The target is a VCBS repeat-containing protein, possibly only one domain of it, from Rotaria magnacalcarata, a bdelloid rotifer. The binder is a designed miniprotein of 68 residues.

Target sequence: MDLVVANRGDNNVGVFLGYGNGFFVSQKTFTAGSASQPNAVAVGDFNNDMLLDIIIANYGINKVGLLLGHGNGLFVDIKMFSIGYGALPFSVSVGDFNNDRKLDFAVSNEGTNNLKIFLQTC

Starting binder sequence: REFTIHLRRDKNGNLVADRVTPDDDDDDDDDLVITARVERDKDGRDFVVVVLRNKRTGNVSSFVLPVR

Co-folded model of the target and the binder:
Amino acid sequence: MDLVVANRGDNNVGVFLGYGNGFFVSQKTFTAGSASQPNAVAVGDFNNDMLLDIIIANYGINKVGLLLGHGNGLFVDIKMFSIGYGALPFSVSVGDFNNDRKLDFAVSNEGTNNLKIFLQTC
Amino acid sequence: REFTIHLRRDKNGNLVADRVTPDDDDDDDDDLVITARVERDKDGRDFVVVVLRNKRTGNVSSFVLPVR
């Protein structure tokens, strides 16, 4: 079982692999962006390569980040989406919200008092 | 395709969902009805329950999202 956490103070996300035999495997970290202050993360396969990716609510910079997975807890190249001026994204959720077998995501914005739902079209 | 659910506080301070808007005026084949309600968990924290219903097929999905 793997865990992904938002390390707000360190501006990164942490990935923990391999919970066999009750031992904790060392956290591997991946930048969420300079000054990003990530508040929440969610996991899903957004590019349909069967490898899990990470969506990040970057509270400090008003962006959503996407880290693409390469397998076995390795992530490269973060993509950033502007989510609105003053948004302060607080939480993120992923799933197939419209039953089209493509992953979608939603983000709550504490600063603008709204939620945005992004339905993937391709 | 992007939708926005607007929230507001009523006069008692309760968080409520106000309305849902698409963020474009694209005329795509959008059979989805998106509704939202604010609920409170056992710890007193607000979250939004979002329900997406395809009015042509009747399929329903839902998710929850914490808001503070």

The site on the target is a set of strands, F90 to S93, A106 to S108 and N113 to L119, with loops around F97 and E110. It mixes greasy side chains (F97, L115, I117, L119) with small polar ones (S91, S93, S108) and two charges, K116 and E110. Binder strand 1 runs along target residues 113 to 119, pairing backbone to backbone, while strands 4 and 5 cover F97, A106 and I117. "Stronger" and "weaker" here reflect how a structure prediction model scores each variant's interface; the structures are computed too, and nothing has been measured.

The first mutant is L7R/L32A/L65P, and its predicted binding is weaker than the starting design's. In the start, binder L7 lies on target N113 and L115, L32 on N98, and L65 over a patch from S91 to S93, A106 to S108 and L115. The mutant's modelled pose is too uncertain to read contacts from. A charge at 7 and a proline within strand 5 are both plausible causes, but the changes cannot be separated. The start remains the best design so far.

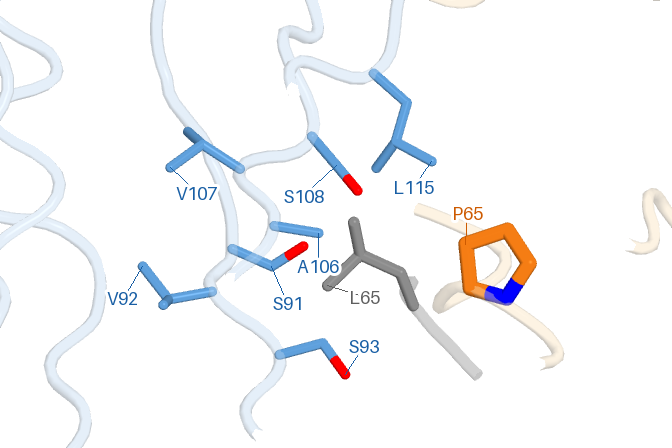
Close-up of L65P, old side chain in gray and new one in orange, with target residues S91, V92, S93, A106, V107, S108 and L115 in blue. The close-ups each come from a single predicted structure, whose polar contacts are dashed; a bond that most other predictions lack is treated as absent in the text.

The next mutant carries one change, N59R, in binder strand 5. It is expected to be a stronger binder. Both the old asparagine and the new arginine only graze target N99, so the contacts don't explain the gain. Since the change stands alone, though, the gain belongs to it. N59R is carried forward.

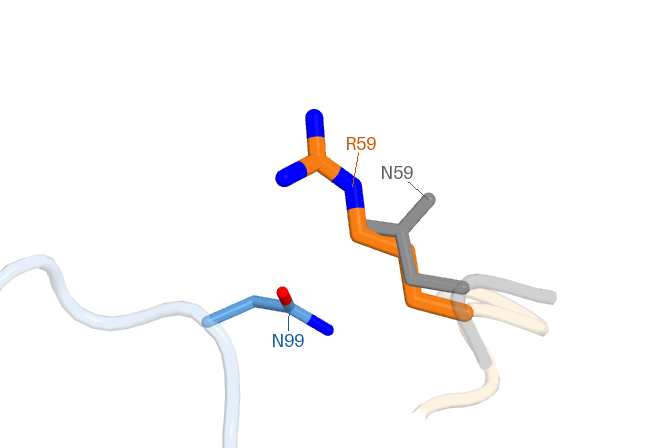
Close-up of N59R beside target residue N99.

Now I5M/R68I, in strand 1 and the C-terminal loop. This mutant underperforms the best design so far in silico by a wide margin. M5 keeps the backbone pairing with target L115, but its side chain rests on L115 rather than I117. R68 had a salt bridge with target E110 and a hydrogen bond to N113; I68 has neither and merely brushes F90. Isoleucine cannot replace a charge, which may account for part of the loss. Neither change is kept.

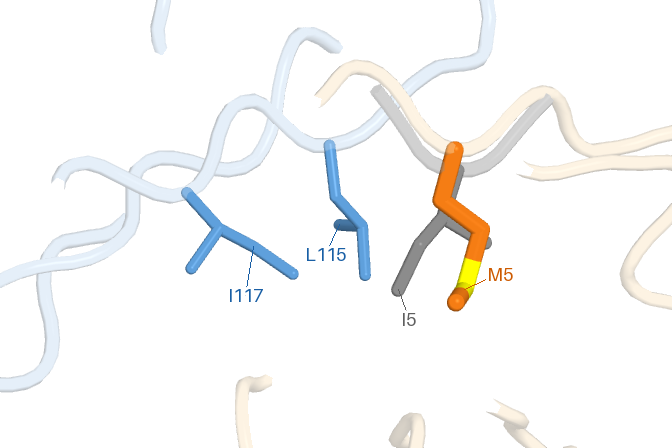
Close-up of I5M with target residues L115 and I117.

R1E/I5V/A17V alters both ends of strand 1 and one position in strand 2. Predicted binding is stronger. E1 keeps the backbone pairing with target L119 but gives up R1's contact with T121. V5 still pairs with L115 and now rests its side chain there instead of on I117. Position 17 has no steady target contact before or after, and R68 gains packing against E110. These shifts are too small to explain the result or to divide the credit. All three changes are carried forward.

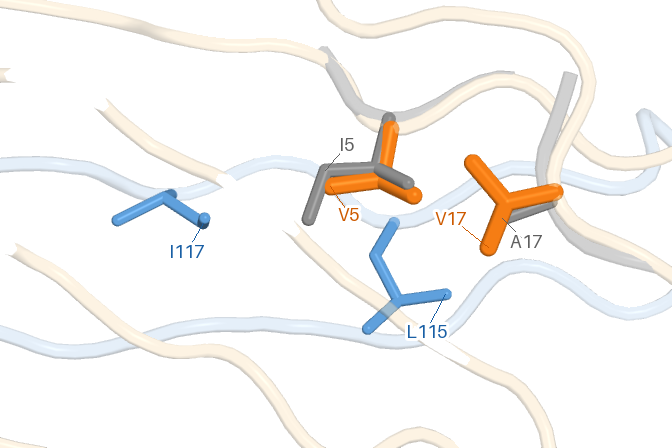
Close-up of I5V and A17V with target residues L115 and I117.

The mutant L7I/F63Y/R68Y is expected to be a much weaker binder. I7 keeps its backbone pairing with target N113 but loses the side-chain contacts with N113 and L115. F63 lay on F97, A106 and I117; Y63 keeps only F97, adding contact with D96 and a hydrogen bond to its backbone. Y68 touches F90 and E110 without the salt bridge. Nearby, S61 loses its hydrogen bond to the F97 backbone and L65 its contacts with S91 and V92. The polar hydroxyl on Y63 may suit the greasy A106 and I117 poorly, but three changes share the blame. The best design so far is unchanged.

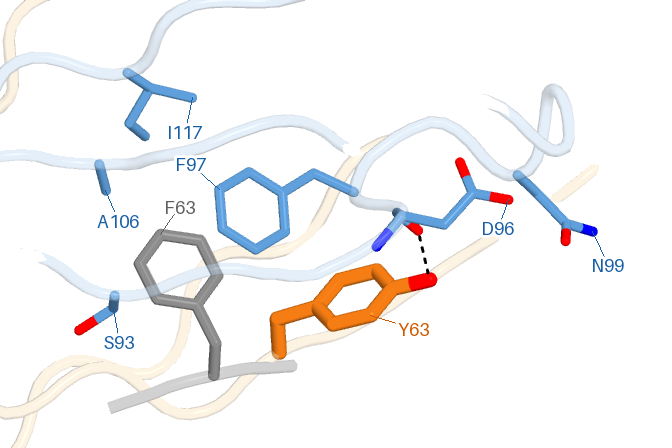
Close-up of F63Y with target residues S93, D96, F97, N99, A106 and I117.

With E2L/V67Q/R68Y, predicted binding is weaker. E2 formed a salt bridge with target K116 and lay on F118; L2 touches both residues but carries no charge. V67 gives up its contact with L115, and the Q67 side chain bonds to the N109 backbone instead. Y68 still lies against E110, again without a salt bridge. Two charge pairs vanish together, a likely cost, though V67Q may add to it. None of the changes is kept.

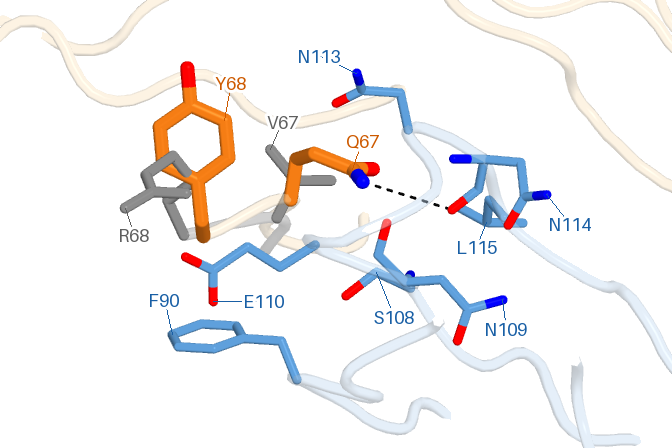
Close-up of V67Q and R68Y with target residues F90, S108, N109, E110, N113, N114 and L115.

E1Q/R59A/L65F comes next, and this mutant underperforms in silico. Q1 pairs with target L119 just as E1 did. A59 loses the contact with N99. F65 touches every residue L65 touched, yet its surroundings shift: L7 loses L115, L32 loses N98, and P66 loses its backbone hydrogen bond to S91, while D23 gains a salt bridge with K116 and L52 reaches N98. The larger ring may push its neighbors aside, but losing R59 could matter as well. The best design so far stands.

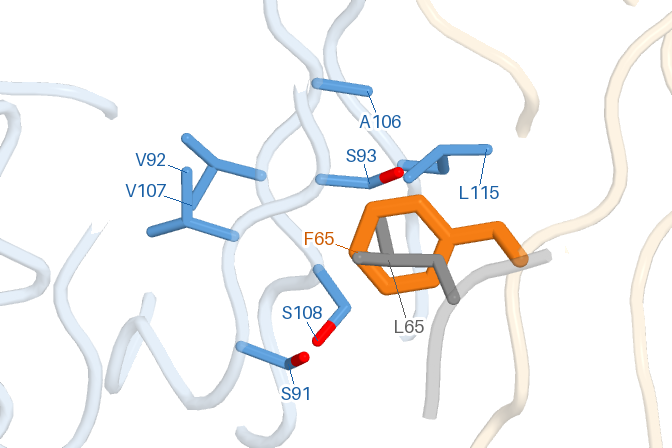
Close-up of L65F with target residues S91, V92, S93, A106, V107, S108 and L115.

T4Y/V5M/V48F puts larger side chains into strands 1 and 4. The mutant is expected to be a far weaker binder. Before the changes, T4 lies on target N114 and hydrogen-bonds to K116, while V5 and V48 both rest on L115. Afterward the model settles on no trustworthy pose, so there are no new contacts to compare. Crowding around L115 is one possible reason. The changes are dropped.

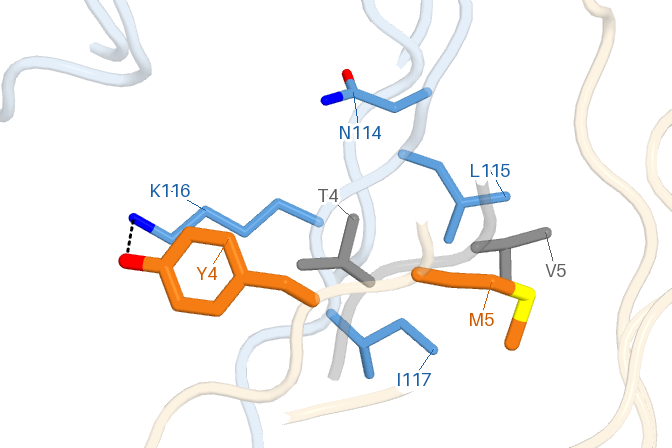
Close-up of T4Y and V5M with target residues N114, L115, K116 and I117.

In T4Y/L52I/R68Y, the changes fall in strand 1, strand 4 and the C-terminal loop. Predicted binding is again below that of the best design so far, by a clear but not extreme amount. Y4 keeps the hydrogen bond to target K116 and lies on it, but leaves N114. I52 only skims F97, N98 and L119, where L52 packed firmly on F97. Y68 gains F90 and a hydrogen bond to N113 in exchange for the salt bridge with E110. The added contacts evidently don't compensate, and the lost charge pair may be part of the reason. Nothing is carried forward.

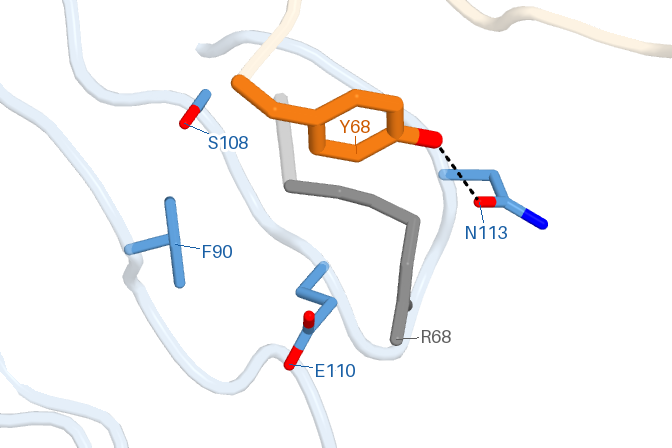
Close-up of R68Y with target residues F90, S108, E110 and N113.

L52M/R68N performs level with the best design so far in silico. M52 extends the contact with target F97 to I117 and L119. N68, however, loses both packing and salt bridge at E110 and just grazes F90. The added greasy contact at 52 may offset the loss at 68, though the pair cannot show this. With no gain, the best design so far stays.

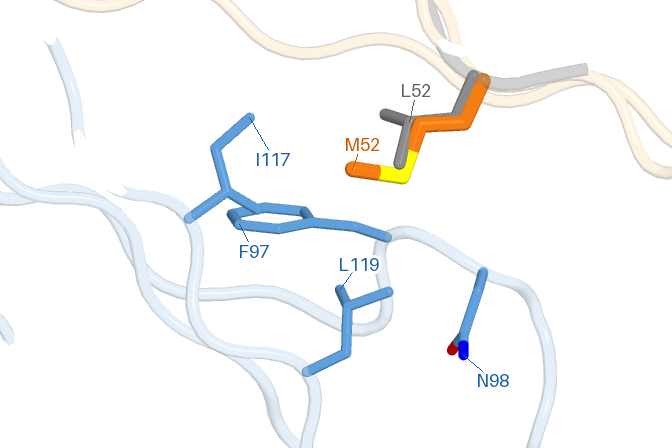
Close-up of L52M with target residues F97, N98, I117 and L119.

L52F/P66F brings in two aromatic rings, one in strand 4 and one in the C-terminal loop. This mutant outperforms the best design so far in silico. F52 lies on target F97, as L52 did, and adds I117. F66 keeps the backbone hydrogen bonds to S91 and S108, while its side chain moves from S91 to F90. F63 gains L115 as L7 loses it. Aromatic rings suit F97 and F90, a reasonable explanation, although the credit can't be split. Both changes are carried forward.

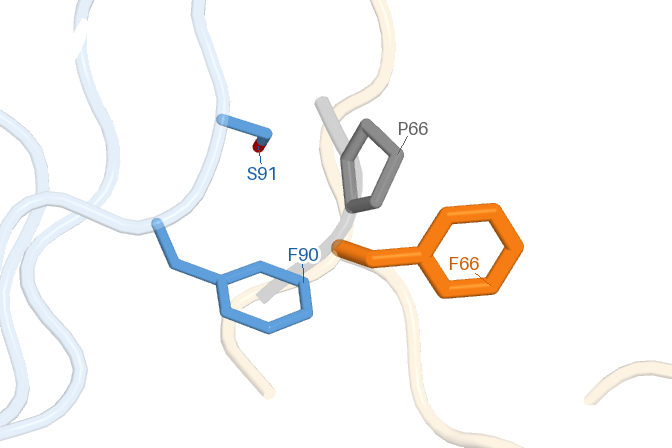
Close-up of P66F with target residues F90 and S91.

F52L/V67S/R68L returns leucine to position 52 and changes the last two residues. Predicted binding is much weaker. L52 still touches target F97 but loses I117. V67 had only light contacts; S67 makes a backbone hydrogen bond to S108. L68 lies on L115 and leaves E110. Elsewhere, L32 loses N98, R59 loses N99 and F63 loses A106, while F3 gains I117, S61 gains N98 and L7 gains a backbone hydrogen bond to N113. Losing the ring at 52 and the charge at 68 probably both hurt, in unknown proportion. The changes are not kept.

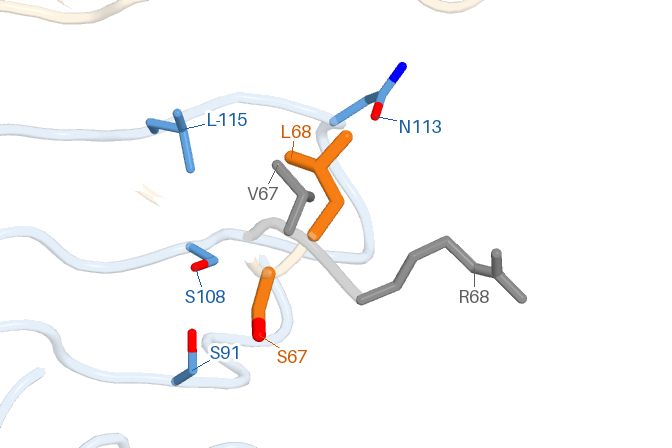
Close-up of V67S and R68L, the old binder laid onto the new pose, with target residues S91, S108, N113 and L115.

For T4A/L65R/R68E, the expected binding is far weaker. A4 touches target K116 but loses the hydrogen bond to it and the contact with N114. R65 hydrogen-bonds to S91 and S93 and gives up the rest of L65's broad patch. E68 has no steady partner. V5 and V48 both lose L115, and F66 loses its backbone bond to S91; new contacts from H6 to N114, V50 to I117 and F52 to L119 don't make up for it. Two negative charges, E68 and target E110, should repel, a plausible part of the loss. The best design so far holds.

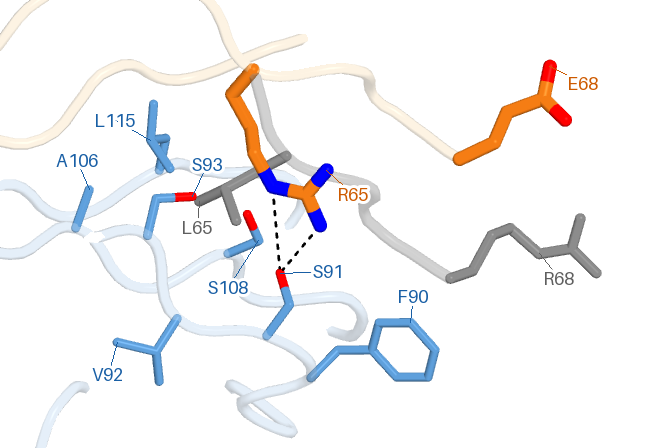
Close-up of L65R and R68E with target residues F90, S91, V92, S93, A106, S108 and L115.

The mutant L15M/L65W/V67I also falls far short of the best design so far in predicted binding. W65 hydrogen-bonds to target S93 and reaches F97, but loses S91, V92, V107 and S108. M15 only grazes N113, and I67 touches nothing steadily. V5 and V48 lose L115, and S61 swaps its bond to the F97 backbone for one to N99. Tryptophan may simply be too large for position 65, though the other changes cannot be cleared. All three are dropped.

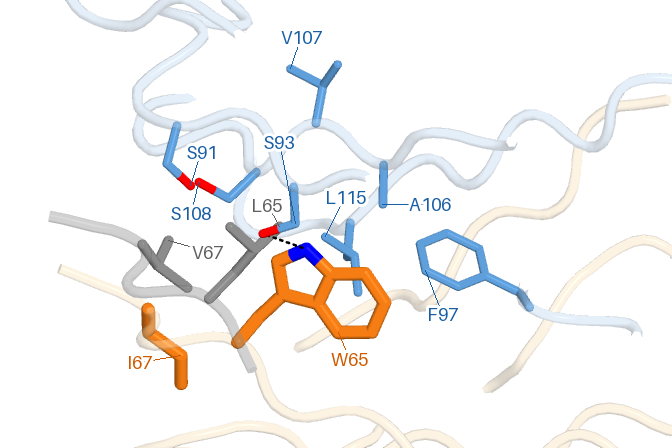
Close-up of L65W and V67I with target residues S91, S93, F97, A106, V107, S108 and L115.

F52Q/S61N places amides in strands 4 and 5. It underperforms heavily in silico. Q52 keeps target F97 but loses I117. N61 retains the side-chain hydrogen bond to the F97 backbone and adds one to N99, yet no longer packs on F97. F63 also loses L115, and R68 loses E110. A polar amide is a poor substitute for a ring against F97 and I117, which may explain much of the drop. F52 and S61 stay.

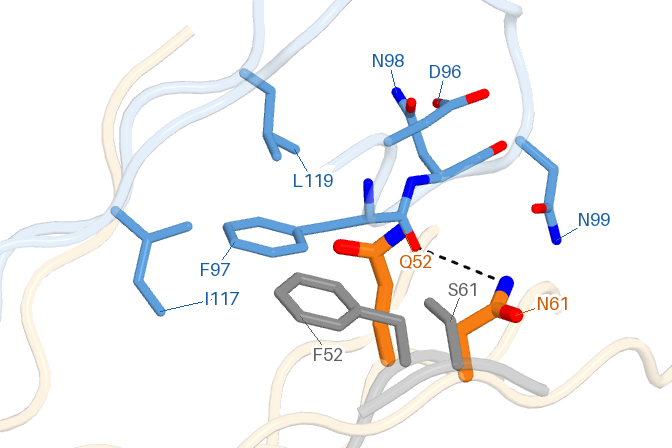
Close-up of F52Q and S61N with target residues D96, F97, N98, N99, I117 and L119.

F3Y/V64T/L65A changes strand 1 once and strand 5 twice. The mutant is expected to be a stronger binder than the best design so far. Y3 keeps the backbone pairing with target I117 and packs on I117 as well as L119. T64 just brushes S93. A65 loses nearly all of L65's patch, only grazing S91, S93 and L115, while S61 gains a hydrogen bond to N99. The wider contact of Y3 may help, but the contacts don't show why so much can be given up at 65. All three changes are carried forward.

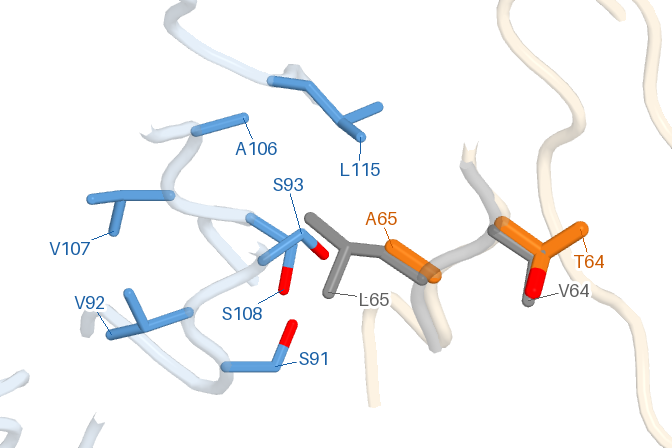
Close-up of V64T and L65A with target residues S91, V92, S93, A106, V107, S108 and L115.

E1D/F66L shortens an acid and replaces a ring. Predicted binding is weaker. D1 keeps the pairing with target L119 and also packs on it. L66 keeps the backbone bonds to S91 and S108 and touches F90. T4 and D23 both gain K116, the latter through a salt bridge, and T64 gains a backbone bond to S93. Against that, E2 loses its salt bridge with K116 and S61 its bond to N99. Those two losses may outweigh the gains, but the contacts give no clear verdict. Neither change is kept.

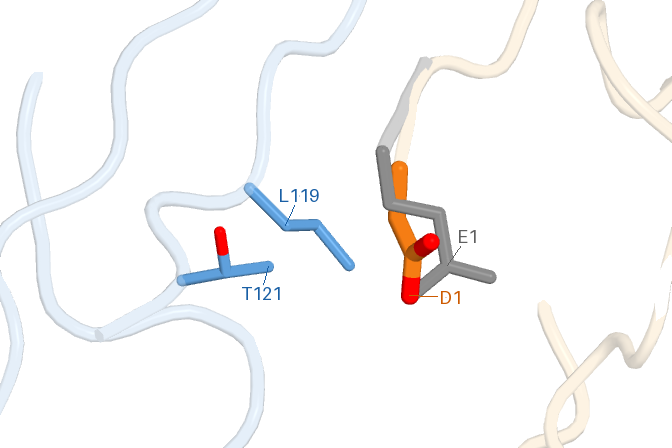
Close-up of E1D with target residues L119 and T121.

The overall best is therefore the F3Y/V64T/L65A mutant, which also carries N59R, R1E, I5V, A17V, L52F and P66F. Its predicted binding is far stronger than the start's, and its modelled interface is confident.

Final binder sequence: EEYTVHLRRDKNGNLVVDRVTPDDDDDDDDDLVITARVERDKDGRDFVVVVFRNKRTGRVSSFTAFVR

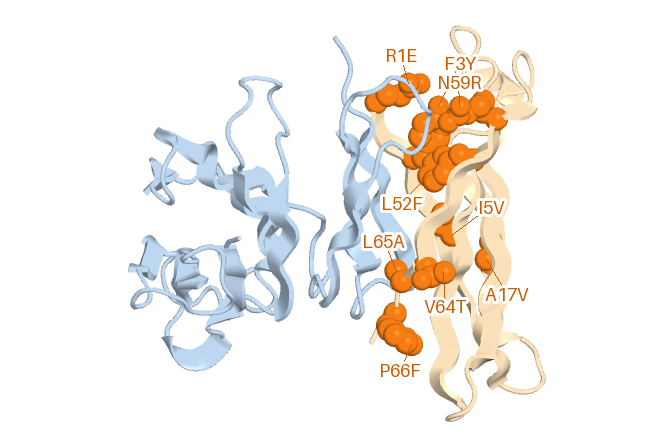
The whole final complex, target in pale blue and binder in pale orange, with the side chains that differ from the start shown as orange spheres.

What the predictions favor is a binder whose first strand pairs, backbone to backbone, with the target's 113 to 119 strand. Binder positions 1, 3, 5 and 7 do this, facing L119, I117, L115 and N113. Position 3 accepts an aromatic, F or Y. Position 5 accepts I or V, while methionine appears only in much weaker mutants. Leucine at 7 is the safe choice, since arginine and isoleucine both arrive in losing combinations. At 2, glutamate suits target K116. Threonine at 4 outlasts tyrosine and alanine, though never in a test of its own.

Over target F97 and I117, the predictions favor greasy, preferably aromatic side chains: F at 52 and F at 63. Glutamine at 52 coincides with a large loss. S61, small and polar, bonds to the F97 backbone. Arginine at 59 is the one gain isolated to a single change, though its contact with N99 is slight.

Position 65 calls for restraint. Alanine appears in a stronger mutant, whereas phenylalanine, tryptophan, arginine and proline all appear in weaker ones, so bulk, charge and proline are best avoided there. At 66, phenylalanine is favored over leucine, with some doubt because E1D came along too, and the backbone bonds to S91 and S108 are worth preserving. At 68, arginine fits target E110. None of its replacements accompanies a gain, and a negative charge there looks especially unwise, although asparagine, paired with L52M, breaks even.